The target was the sulfurtransferase complex subunit TusB from a member of the Methanobacteriaceae, given here as a sequence that may be a single domain of the protein. In bacteria, TusB belongs to a sulfur relay that serves tRNA modification.

Target sequence: MHVGFILTKTPSEEGFNTFLKFLKIYLGNTEVSIYLIGNGVYCFRSGHYVSEIIIEMLNDPNNSINMYVCRDDLKARGLTVDVFVNNVEQFITYDELVRDIMENIDQVLSF

The binder was an antibody Fv, with a heavy chain (HC) and a light chain (LC). Binder residues carry the prefix HC or LC; residues without a prefix belong to the target. Numbering runs sequentially along each chain and follows no antibody scheme.

Starting binder, HC then LC: VH: EVQLQESGPSLVKPSQTLSLTCSVTGDSIKRKEASWIRKFPGNKLEYMGYISFGGSTYYHPSLKSRISITRDTSKNQYYLQLNSVTTEDTATYYCASNQYEVWGAGTTVTVSS VL: DIVLTQSPATLSVTPGDSVSLSCRASQSVDTDLHWYQQKSHESPRLLIKYTSSSVSGIPSRFSGSGSGTDFTLSINSVETEDFGMYFCQQDDEAPYTFGGGTKLEIK

Predicted structure:
């Protein structure tokens, strides 16, 4: 089972804690893909307190977590992929995101 | 450490199909991207296309009618196919990954009768 | 297609010199301009990404600057291992393109 999490908002907004709760429910039992789009590109940056939480989850060998970021949304905010605490793969178009979700993801949750 | 290595024929005749393999070691290519780039005699580089983490492809418009980029995650390999080659396709061919910031060693292909 | 024009085509220097390599784009590429080094019989190596961002394992004597259409790669105090080809590359707009290269050679 492969679950997709779409993050559209900053880590300081109300939905982030809800995202973490759902993420913890799916970890260990499912493959997880996290897509950072819009203001969600501010999540998981180096030096941010919340980013230490995701590092711990990424380092657990029982977890299967993949992270992707919209390149245009990074550019619009003056960021590059180097800001993240982990190796995050960029995607260029929303068509790539939509096709991946439609073809490869069993359930999608948005925050 | 992730490494990429291209392989395939060094000589191909005009009008034939060029087929190259990019073998990846050090990590799984599942849900990873890769690009193909070639360098012509005279040091001109051309970005040929890529295959995205989800399997979608992009091709340079001048190659779109005759290029195919695919992968086999069970073999941990990417593939380049270029149909109907001419002597102008003589080049060194590279596979590369932006995520790992690495290029393969390259393989030189000559198209000649 | 976005054309990247590199100058000079060849730059002859003595080790210890500081140099600047130019890359000009035919239209704005924002900051999506990357620099590669390729030595004889080696694959290209990424030196600088996004105009000025450092790459792990690359000596600090390499730096980048510019924006829009005009970009510069600077090498502070050239070392003997720095001789070879240098390419700029844009990925702002498809088709992605490379410059024609600058050859850095010993004087």
């Amino acid at each position: 089972m492969h679950v997709g999490f779409i993050l559209t908002k900053t880590p300081s907004e109300e939905g982030f804690n809800t995202f973490l709760k759902f993420l913890k429910i799916y970890l260990g039992n499912t493959e997880v893909s996290i897509y950072l789009i819009g203001n969600g590109v501010y999540c998981f940056r180096s030096g941010h307190y919340v980013s230490e939480i995701i590092i711990e989850m990424l380092n657990d060998p029982n977890n299967s977590i993949n992270m992707y970021v919209c390149r245009d949304d990074l550019k619009a905010r003056g960021l590059t992929v180097d800001v993240f605490v982990n190796n995050v793969e960029q995607f260029i178009t929303y068509d790539e995101l939509v096709r991946d979700i439609m073809e490869n993801i069993d359930q999608v949750l948005s925050f | 450490e992730v490494q990429l290595q291209e392989s395939g024929p060094s000589l191909v005749k005009p009008s034939q199909t060029l087929s190259l393999t990019c073998s990846v070691t050090g990590d799984s290519i599942k849900r990873k991207e890769a690009s193909w780039i070639r360098k012509f005699p005279g040091n001109k580089l051309e970005y040929m296309g890529y295959i995205s983490f989800g399997g979608s492809t992009y091709y340079h418009p001048s190659l779109k009618s005759r290029i195919s980029i695919t992968r086999d995650t069970s073999k941990n390999q990417y593939y380049l196919q270029l149909n109907s080659v001419t002597t102008e396709d003589t080049a060194t061919y590279y596979c590369a990954s932006n995520q790992y910031e690495v290029w393969g060693a390259g393989t030189t292909v000559t198209v000649s009768s | 297609d976005i054309v990247l024009t590199q100058s000079p085509a060849t730059l002859s220097v003595t080790p210890g010199d500081s140099v600047s390599l130019s890359c000009r784009a035919s239209q704005s590429v924002d900051t999506d301009l990357h620099w590669y080094q390729q030595k004889s019989h080696e694959s290209p190596r990424l030196l600088i990404k996004y105009t000025s961002s450092s790459v792990s394992g690359i000596p600090s004597r390499f730096s980048g600057s510019g924006s829009g259409t005009d970009f510069t790669l600077s090498i502070n105090s050239v070392e003997t291992e720095d001789f070879g080809m240098y390419f700029c590359q844009q990925d702002d707009e498809a088709p992605y393109t490379f410059g024609g290269g600058t050859k850095l050679e010993i004087k």

The site on the target combined helices (R71, K75, D82, D95, E96, R99, D100, N104), strands (E31, Y35, Y68, E89, Q90, F91) and loops (T80, V88, I92). It was rich in acidic residues, with a few basic ones and an aromatic patch formed by Y35, Y68 and F91. In the starting complex, HC R31 paired with D100 and hydrogen-bonded to Y35 and Y68, HC F53 lay on the aromatic patch, and HC E33 sat close to E89, an acid beside an acid. On the light chain, LC D32, D91 and D92 faced R71 and K75, while LC K49 paired with D82. Nothing was measured in a laboratory: the structures came from a structure prediction model, and its own score for the interface decided how each effect was called.

The first candidate carried HC S56->F. In the baseline, which was then the starting binder, S56 in CDR-H2 made only marginal contact with R99. With HC S56->F, binding was predicted to improve, and the substitution was carried forward. F56 now rested against R99, D100 and E103. The likely reason is size: a large aromatic ring covered a surface that serine had left almost untouched.

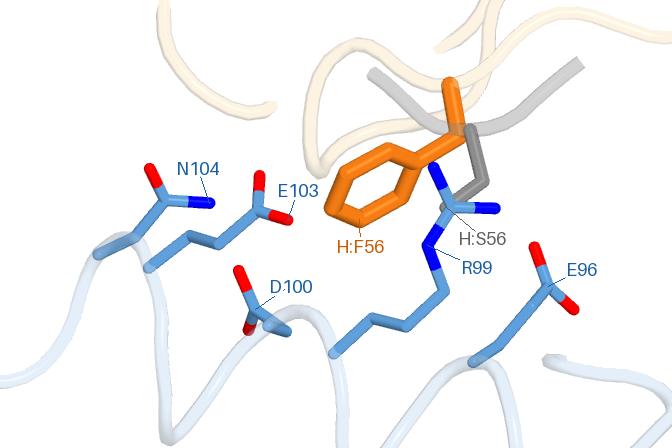
Close-up of HC S56->F, with the old side chain in gray, the new one in orange and target residues E96, R99, D100, E103 and N104 in blue. Dashes in these pictures mark polar contacts in a single prediction; the description keeps to bonds found in a majority of the models.

The next candidate paired HC F53->D with LC D92->E. HC F53 lay against Y68, E89, F91 and D100, and LC D92 formed a salt bridge with K75. With both introduced, the predicted verdict for binding was severe impairment, and the baseline stood. The model could not place this variant reliably on the target, so no new contacts could be read. The probable cause is an acid replacing an aromatic ring beside E89 and D100, though the LC change was not tested apart from it.

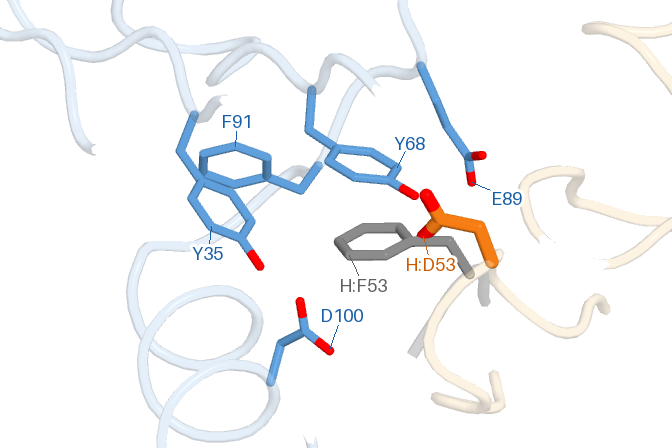
Close-up of HC F53->D, with the variant laid onto the earlier design's pose, near target residues Y35, Y68, E89, F91 and D100.

Another candidate combined HC E33->N and HC G54->A. E33 lay against E89, and the backbone of G54 hydrogen-bonded to N104. Predicted affinity for the double variant went up, and both substitutions joined the baseline. N33 hydrogen-bonded to E89 through both backbone and side chain, and its side chain also reached the backbone of Q90. A54 gave up the N104 bond and touched E96 and D100. Removing a negative charge from beside E89 plausibly helped, but the two changes were not separated.

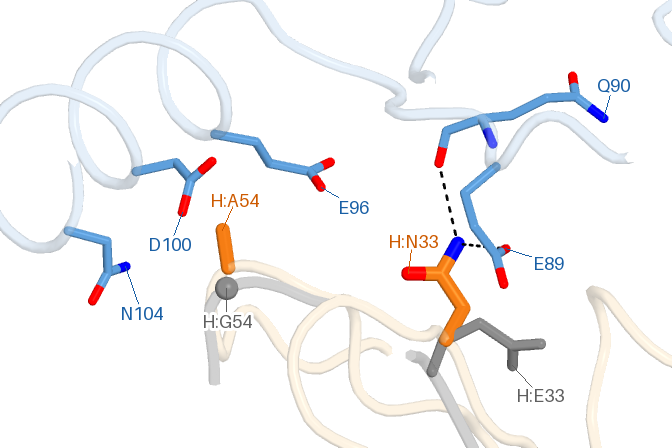
Close-up of HC E33->N and HC G54->A, near target residues E89, Q90, E96, D100 and N104.

On the light chain, the following candidate carried LC Y50->W. Y50 in CDR-L2 rested on T80, V81 and D82. LC Y50->W: a worse binder, by prediction, so the baseline kept its tyrosine. W50 still covered T80 and V81 but no longer touched D82, which LC K49 now lay against instead. The larger ring probably fitted this small patch less well, since it gained no contact in exchange.

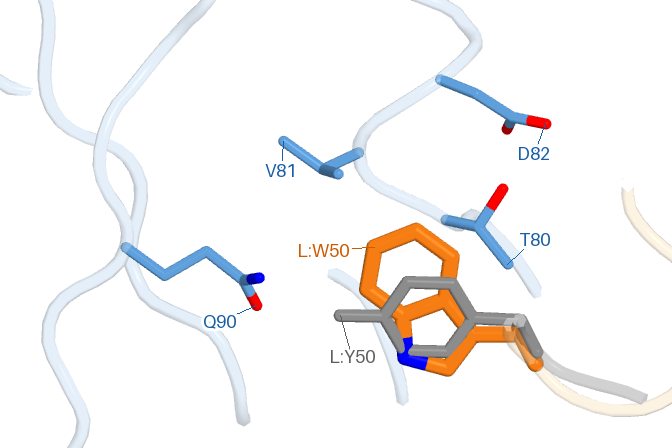
Close-up of LC Y50->W, with the old binder laid onto the new pose, near target residues T80, V81, D82 and Q90.

The candidate after that carried HC R31->Y. R31 was heavily engaged: it formed a salt bridge with D100, hydrogen-bonded to S33, Y35 and Y68, and lay against H2, N66 and Y68. With HC R31->Y installed, the binder was predicted to prove superior to the baseline, and Y31 was kept. The new residue showed only a hydrogen bond to E31 and contact with N66. The contacts do not explain this gain, because far more were lost than won.

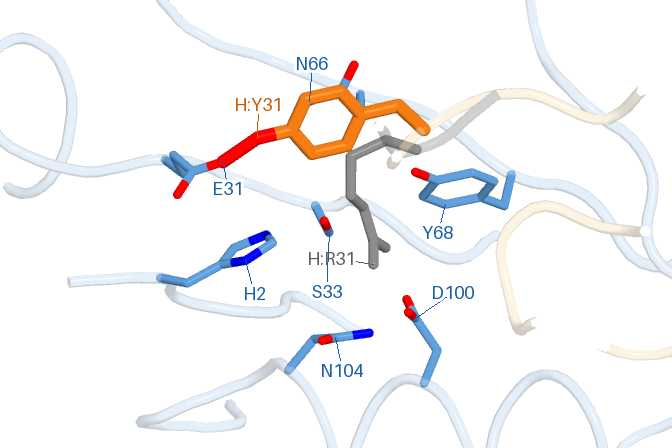
Close-up of HC R31->Y, near target residues H2, E31, S33, N66, Y68, D100 and N104.

Three substitutions came together next: HC Y31->R, HC F56->Y and LC D91->T. Y31 bonded to E31 and touched N66, F56 covered D95, E96 and R99, and the backbone of LC D91 hydrogen-bonded to R71. The trio left the binder's predicted hold on the target looser than that of the baseline, which was retained. R31 regained its salt bridge with D100 and its bonds to Y35 and Y68, Y56 covered the same residues as F56, and LC T91 kept its backbone bond. The contacts do not show which change did the harm.

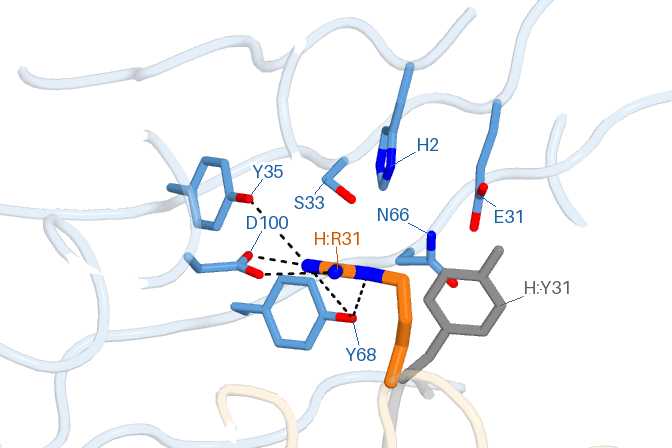
Close-up of HC Y31->R, near target residues H2, E31, S33, Y35, N66, Y68 and D100.

A further candidate joined HC A54->Y to HC Q99->E. A54 lay against E96, while the side chain of Q99 in CDR-H3 hydrogen-bonded to the backbone of V88. With these two changes, binding was predicted to weaken sharply, and neither was adopted. Y54 spread over E96, R99 and D100, but E99 lost the V88 bond and sat close to E89, although it did bond to Q90. Repulsion between E99 and E89 is a plausible reason; the part played by Y54 remains open.

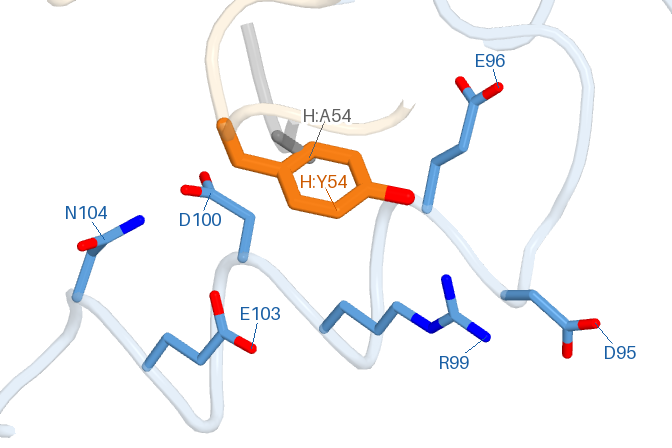
Close-up of HC A54->Y, near target residues D95, E96, R99, D100, E103 and N104.

HC Y50->F was tried by itself. In the baseline, Y50 in CDR-H2 only grazed I92. When HC Y50->F was introduced, the predicted verdict for binding was no change, and the baseline stayed as it was. F50 rested more fully on I92. The two residues differ only by a hydroxyl group, which presumably contributed little here.

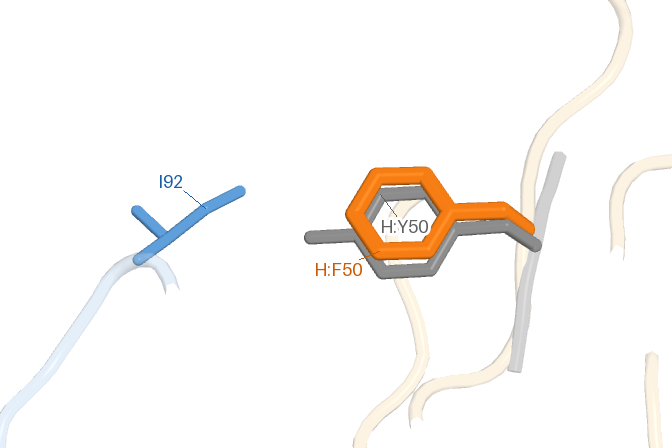
Close-up of HC Y50->F, near target residue I92.

The candidate that followed carried HC N33->A and HC Q99->R. N33 hydrogen-bonded to E89 and to the backbone of Q90, and Q99 held the backbone of V88. Predicted affinity for this pair went down, and the baseline was unchanged. A33 kept only a backbone bond to E89, whereas R99 retained the V88 bond and added contacts with V81 and N87. Losing the polar side chain at HC 33 is the likelier cause, as R99 gave up nothing visible.

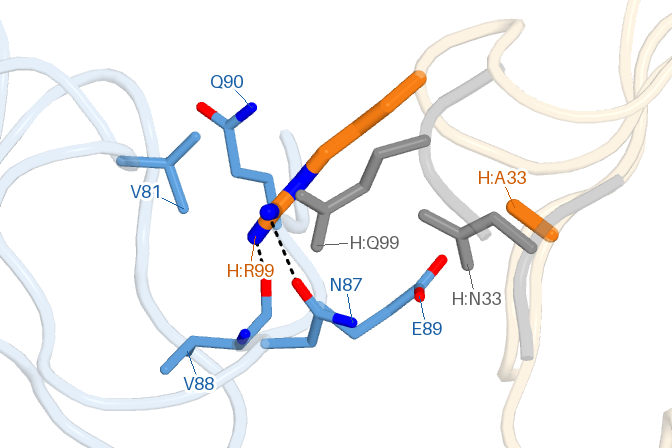
Close-up of HC N33->A and HC Q99->R, near target residues V81, N87, V88, E89 and Q90.

HC N33->Q and HC S52->H formed the next pair. N33 made the bonds to E89 and Q90 just described, and S52 hydrogen-bonded to E96. HC N33->Q with HC S52->H: a far worse binder, as modelled, and the baseline was kept. Q33 made only slight contact with E89 and Q90, while H52 held its bond to E96 and lay against it as well. Glutamine has the same amide as asparagine on a longer chain, so the extra length probably cost the bonds at HC 33.

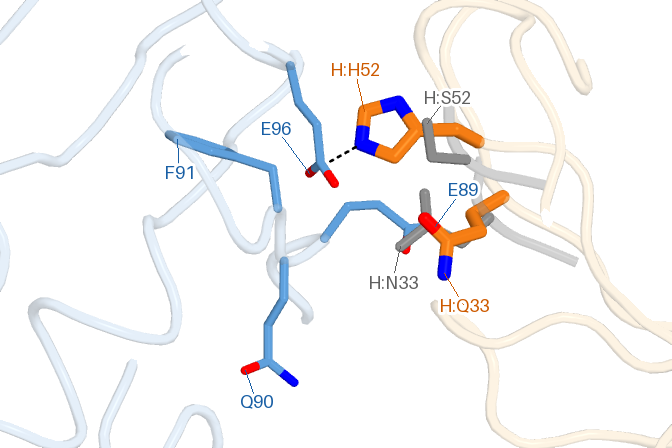
Close-up of HC N33->Q and HC S52->H, near target residues E89, Q90, F91 and E96.

Another triple candidate brought HC Y31->G, HC F56->E and LC Y50->K. Y31 bonded to E31, F56 covered D95, E96 and R99, and LC Y50 rested on T80, V81 and D82 and hydrogen-bonded to Q90. With all three installed, the binder was predicted to prove far inferior, and the baseline held. G31 offered only a backbone bond to Y68, E56 formed a salt bridge with R99, and LC K50 hardly met V81 and D82. The loss of three aromatic side chains at once is the probable cause, with no way to divide the blame.

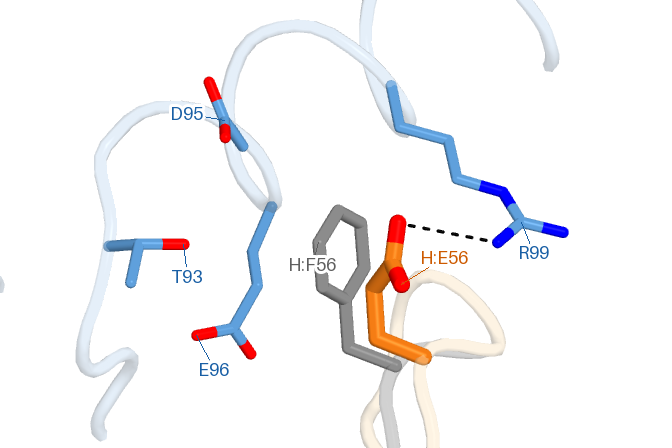
Close-up of HC F56->E, near target residues T93, D95, E96 and R99.

The candidate after it carried HC I29->V and HC A34->W, at two CDR-H1 positions with no steady contact to the target. The pair left the binder's predicted hold on the target tighter than the baseline's, and both substitutions were carried forward. V29 and W34 made no steady target contact either. Nearby, the backbone of HC Y31 gained a bond to Y68, and HC K32 came to rest on E89. Any benefit was therefore presumably indirect, and the contacts do not say which change supplied it.

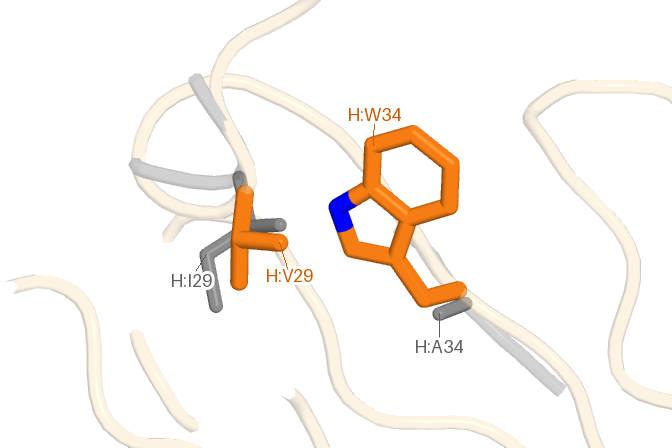
Close-up of HC I29->V and HC A34->W, with no target residue near enough to be drawn.

HC S52->N and LC S53->T came next. HC S52 hydrogen-bonded to E96, and LC S53 did the same with D82. With this pair, binding was predicted to weaken, and the baseline kept both serines. N52 preserved the bond to E96, and T53 preserved the bond to D82 while also lying against it. The contacts give no reason for the loss.

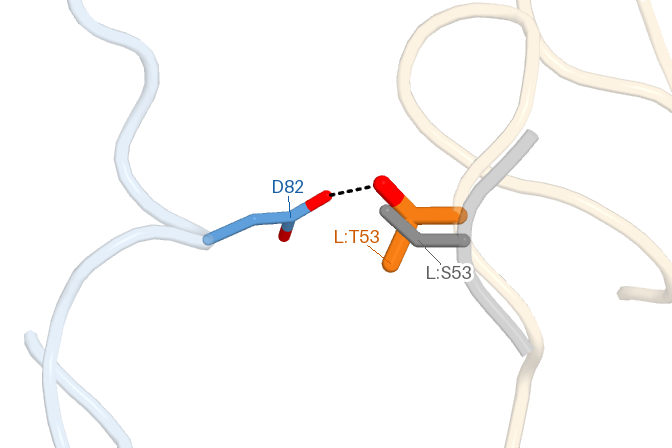
Close-up of LC S53->T, near target residue D82.

The following candidate joined HC Y31->R, HC N98->R and LC Y96->Q. Y31 bonded to E31 and, through its backbone, to Y68; HC N98 hydrogen-bonded to E89 and lay against it; LC Y96 hydrogen-bonded to R71. With the three introduced, the predicted verdict for binding was improvement, and all were adopted. R31 restored the salt bridge with D100 and bonded to S33 and Y68. HC R98, however, sat near the like-charged R71, and LC Q96 made no steady contact. The D100 pairing may have helped, but the three changes were never separated.

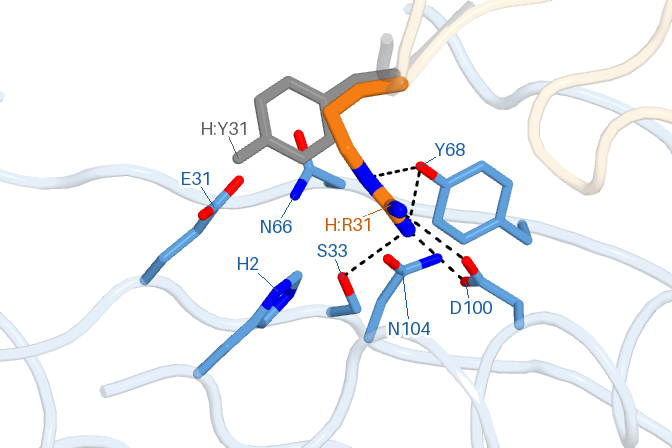
Close-up of HC Y31->R, near target residues H2, E31, S33, N66, Y68, D100 and N104.

A single substitution, HC Y58->M, was then tried. Y58 in CDR-H2 lay against I92 and E96 and hydrogen-bonded to E96. Predicted affinity for the HC Y58->M variant went down, and the tyrosine stayed. M58 made no steady contact with the target. Methionine has neither the ring nor the hydroxyl group, which probably accounts for the loss.

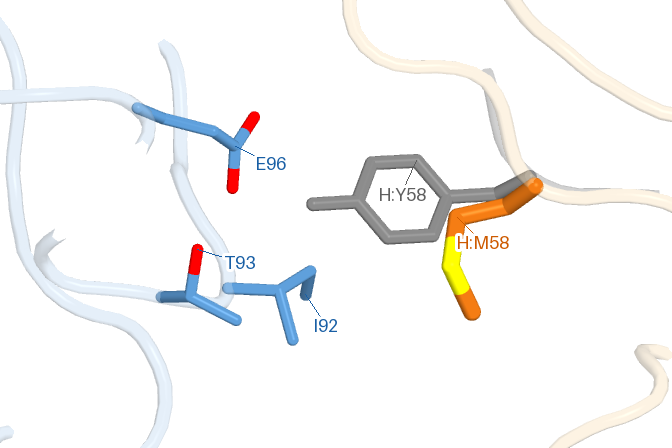
Close-up of HC Y58->M, near target residues I92, T93 and E96.

HC N33->D and HC A54->V were paired in another candidate. N33 bonded to E89 and to the backbone of Q90; A54 lay against E96, and its backbone bonded to R99. HC N33->D with HC A54->V: a much worse binder, according to the model, and neither was kept. D33 lost those bonds and placed its charge near that of E89, while V54 touched E96, R99 and D100. Repulsion at E89 is the likely reason, though valine was not tested alone.

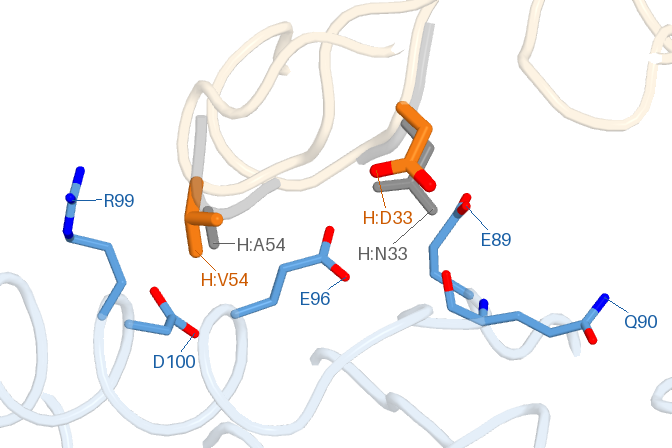
Close-up of HC N33->D and HC A54->V, near target residues E89, Q90, E96, R99 and D100.

One more candidate carried HC N33->A alone, removing the side chain that bonded to E89 and the backbone of Q90. With HC N33->A installed, the binder was predicted to prove inferior, and the baseline stood. A33 scarcely met E89. With no other substitution present, the loss can be assigned to this position, most likely to the missing amide.

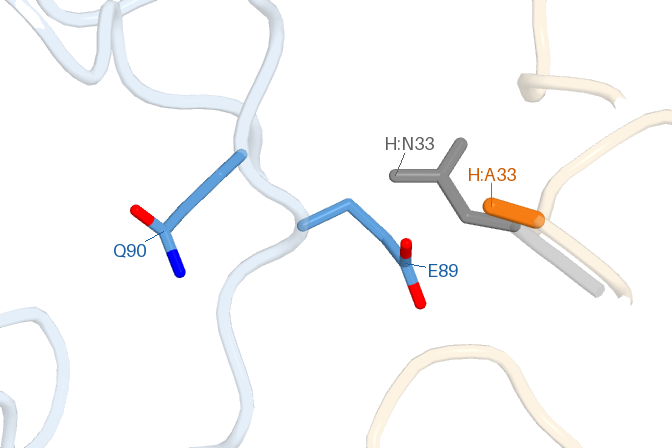
Close-up of HC N33->A, near target residues E89 and Q90.

No later candidate displaced the one with HC R31, HC R98 and LC Q96, which was therefore the overall best. It was predicted to bind far better than the starting binder, from which it differed by HC I29->V, E33->N, A34->W, G54->A, S56->F and N98->R and by LC Y96->Q. HC 31 had returned to its original arginine.

Overall best binder, HC then LC: VH: EVQLQESGPSLVKPSQTLSLTCSVTGDSVKRKNWSWIRKFPGNKLEYMGYISFAGFTYYHPSLKSRISITRDTSKNQYYLQLNSVTTEDTATYYCASRQYEVWGAGTTVTVSS VL: DIVLTQSPATLSVTPGDSVSLSCRASQSVDTDLHWYQQKSHESPRLLIKYTSSSVSGIPSRFSGSGSGTDFTLSINSVETEDFGMYFCQQDDEAPQTFGGGTKLEIK

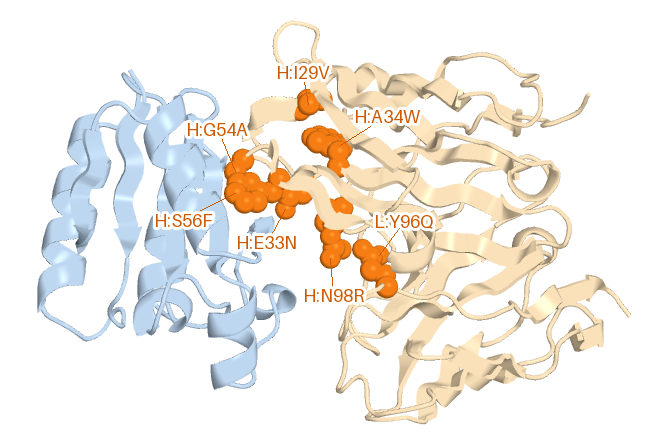
The whole final complex, with the target in pale blue, the binder in pale orange and the side chains that differ from the start as orange spheres.

For this target, the predictions favored a heavy chain that carried most of the interface through CDR-H1 and CDR-H2. HC 33 gave the clearest lesson. It faced E89 and Q90 and wanted a short, neutral amide: asparagine did well, alanine alone was worse, and the candidates with glutamine or aspartate there fell far behind, each alongside a second change.

Aromatic residues suited much of CDR-H2. Phenylalanine at HC 56 helped by itself, covering the charged helix around R99. Tyrosine at HC 58 was worth keeping for I92 and E96, while HC 50 accepted tyrosine or phenylalanine equally. Phenylalanine at HC 53 probably matters on the patch formed by Y68 and F91, although its loss was tested only with a light-chain change. At HC 54, alanine was the residue kept; tyrosine and valine appeared only in much weaker pairs. HC 31 is less settled, since both tyrosine and arginine featured in improved designs.

On the light chain, tyrosine at LC 50 was preferred to tryptophan over T80, V81 and D82. The acids at LC 32 and LC 92 and the lysine at LC 49 matched charges on R71, K75 and D82, but no candidate tested them cleanly.

The main thing to avoid, on these predictions, is new negative charge facing E89. Added contacts were also a poor guide by themselves, as several weaker candidates gained them. The gain that came with HC V29 and W34 suggests that positions away from the target can matter too, for reasons the contacts do not reveal.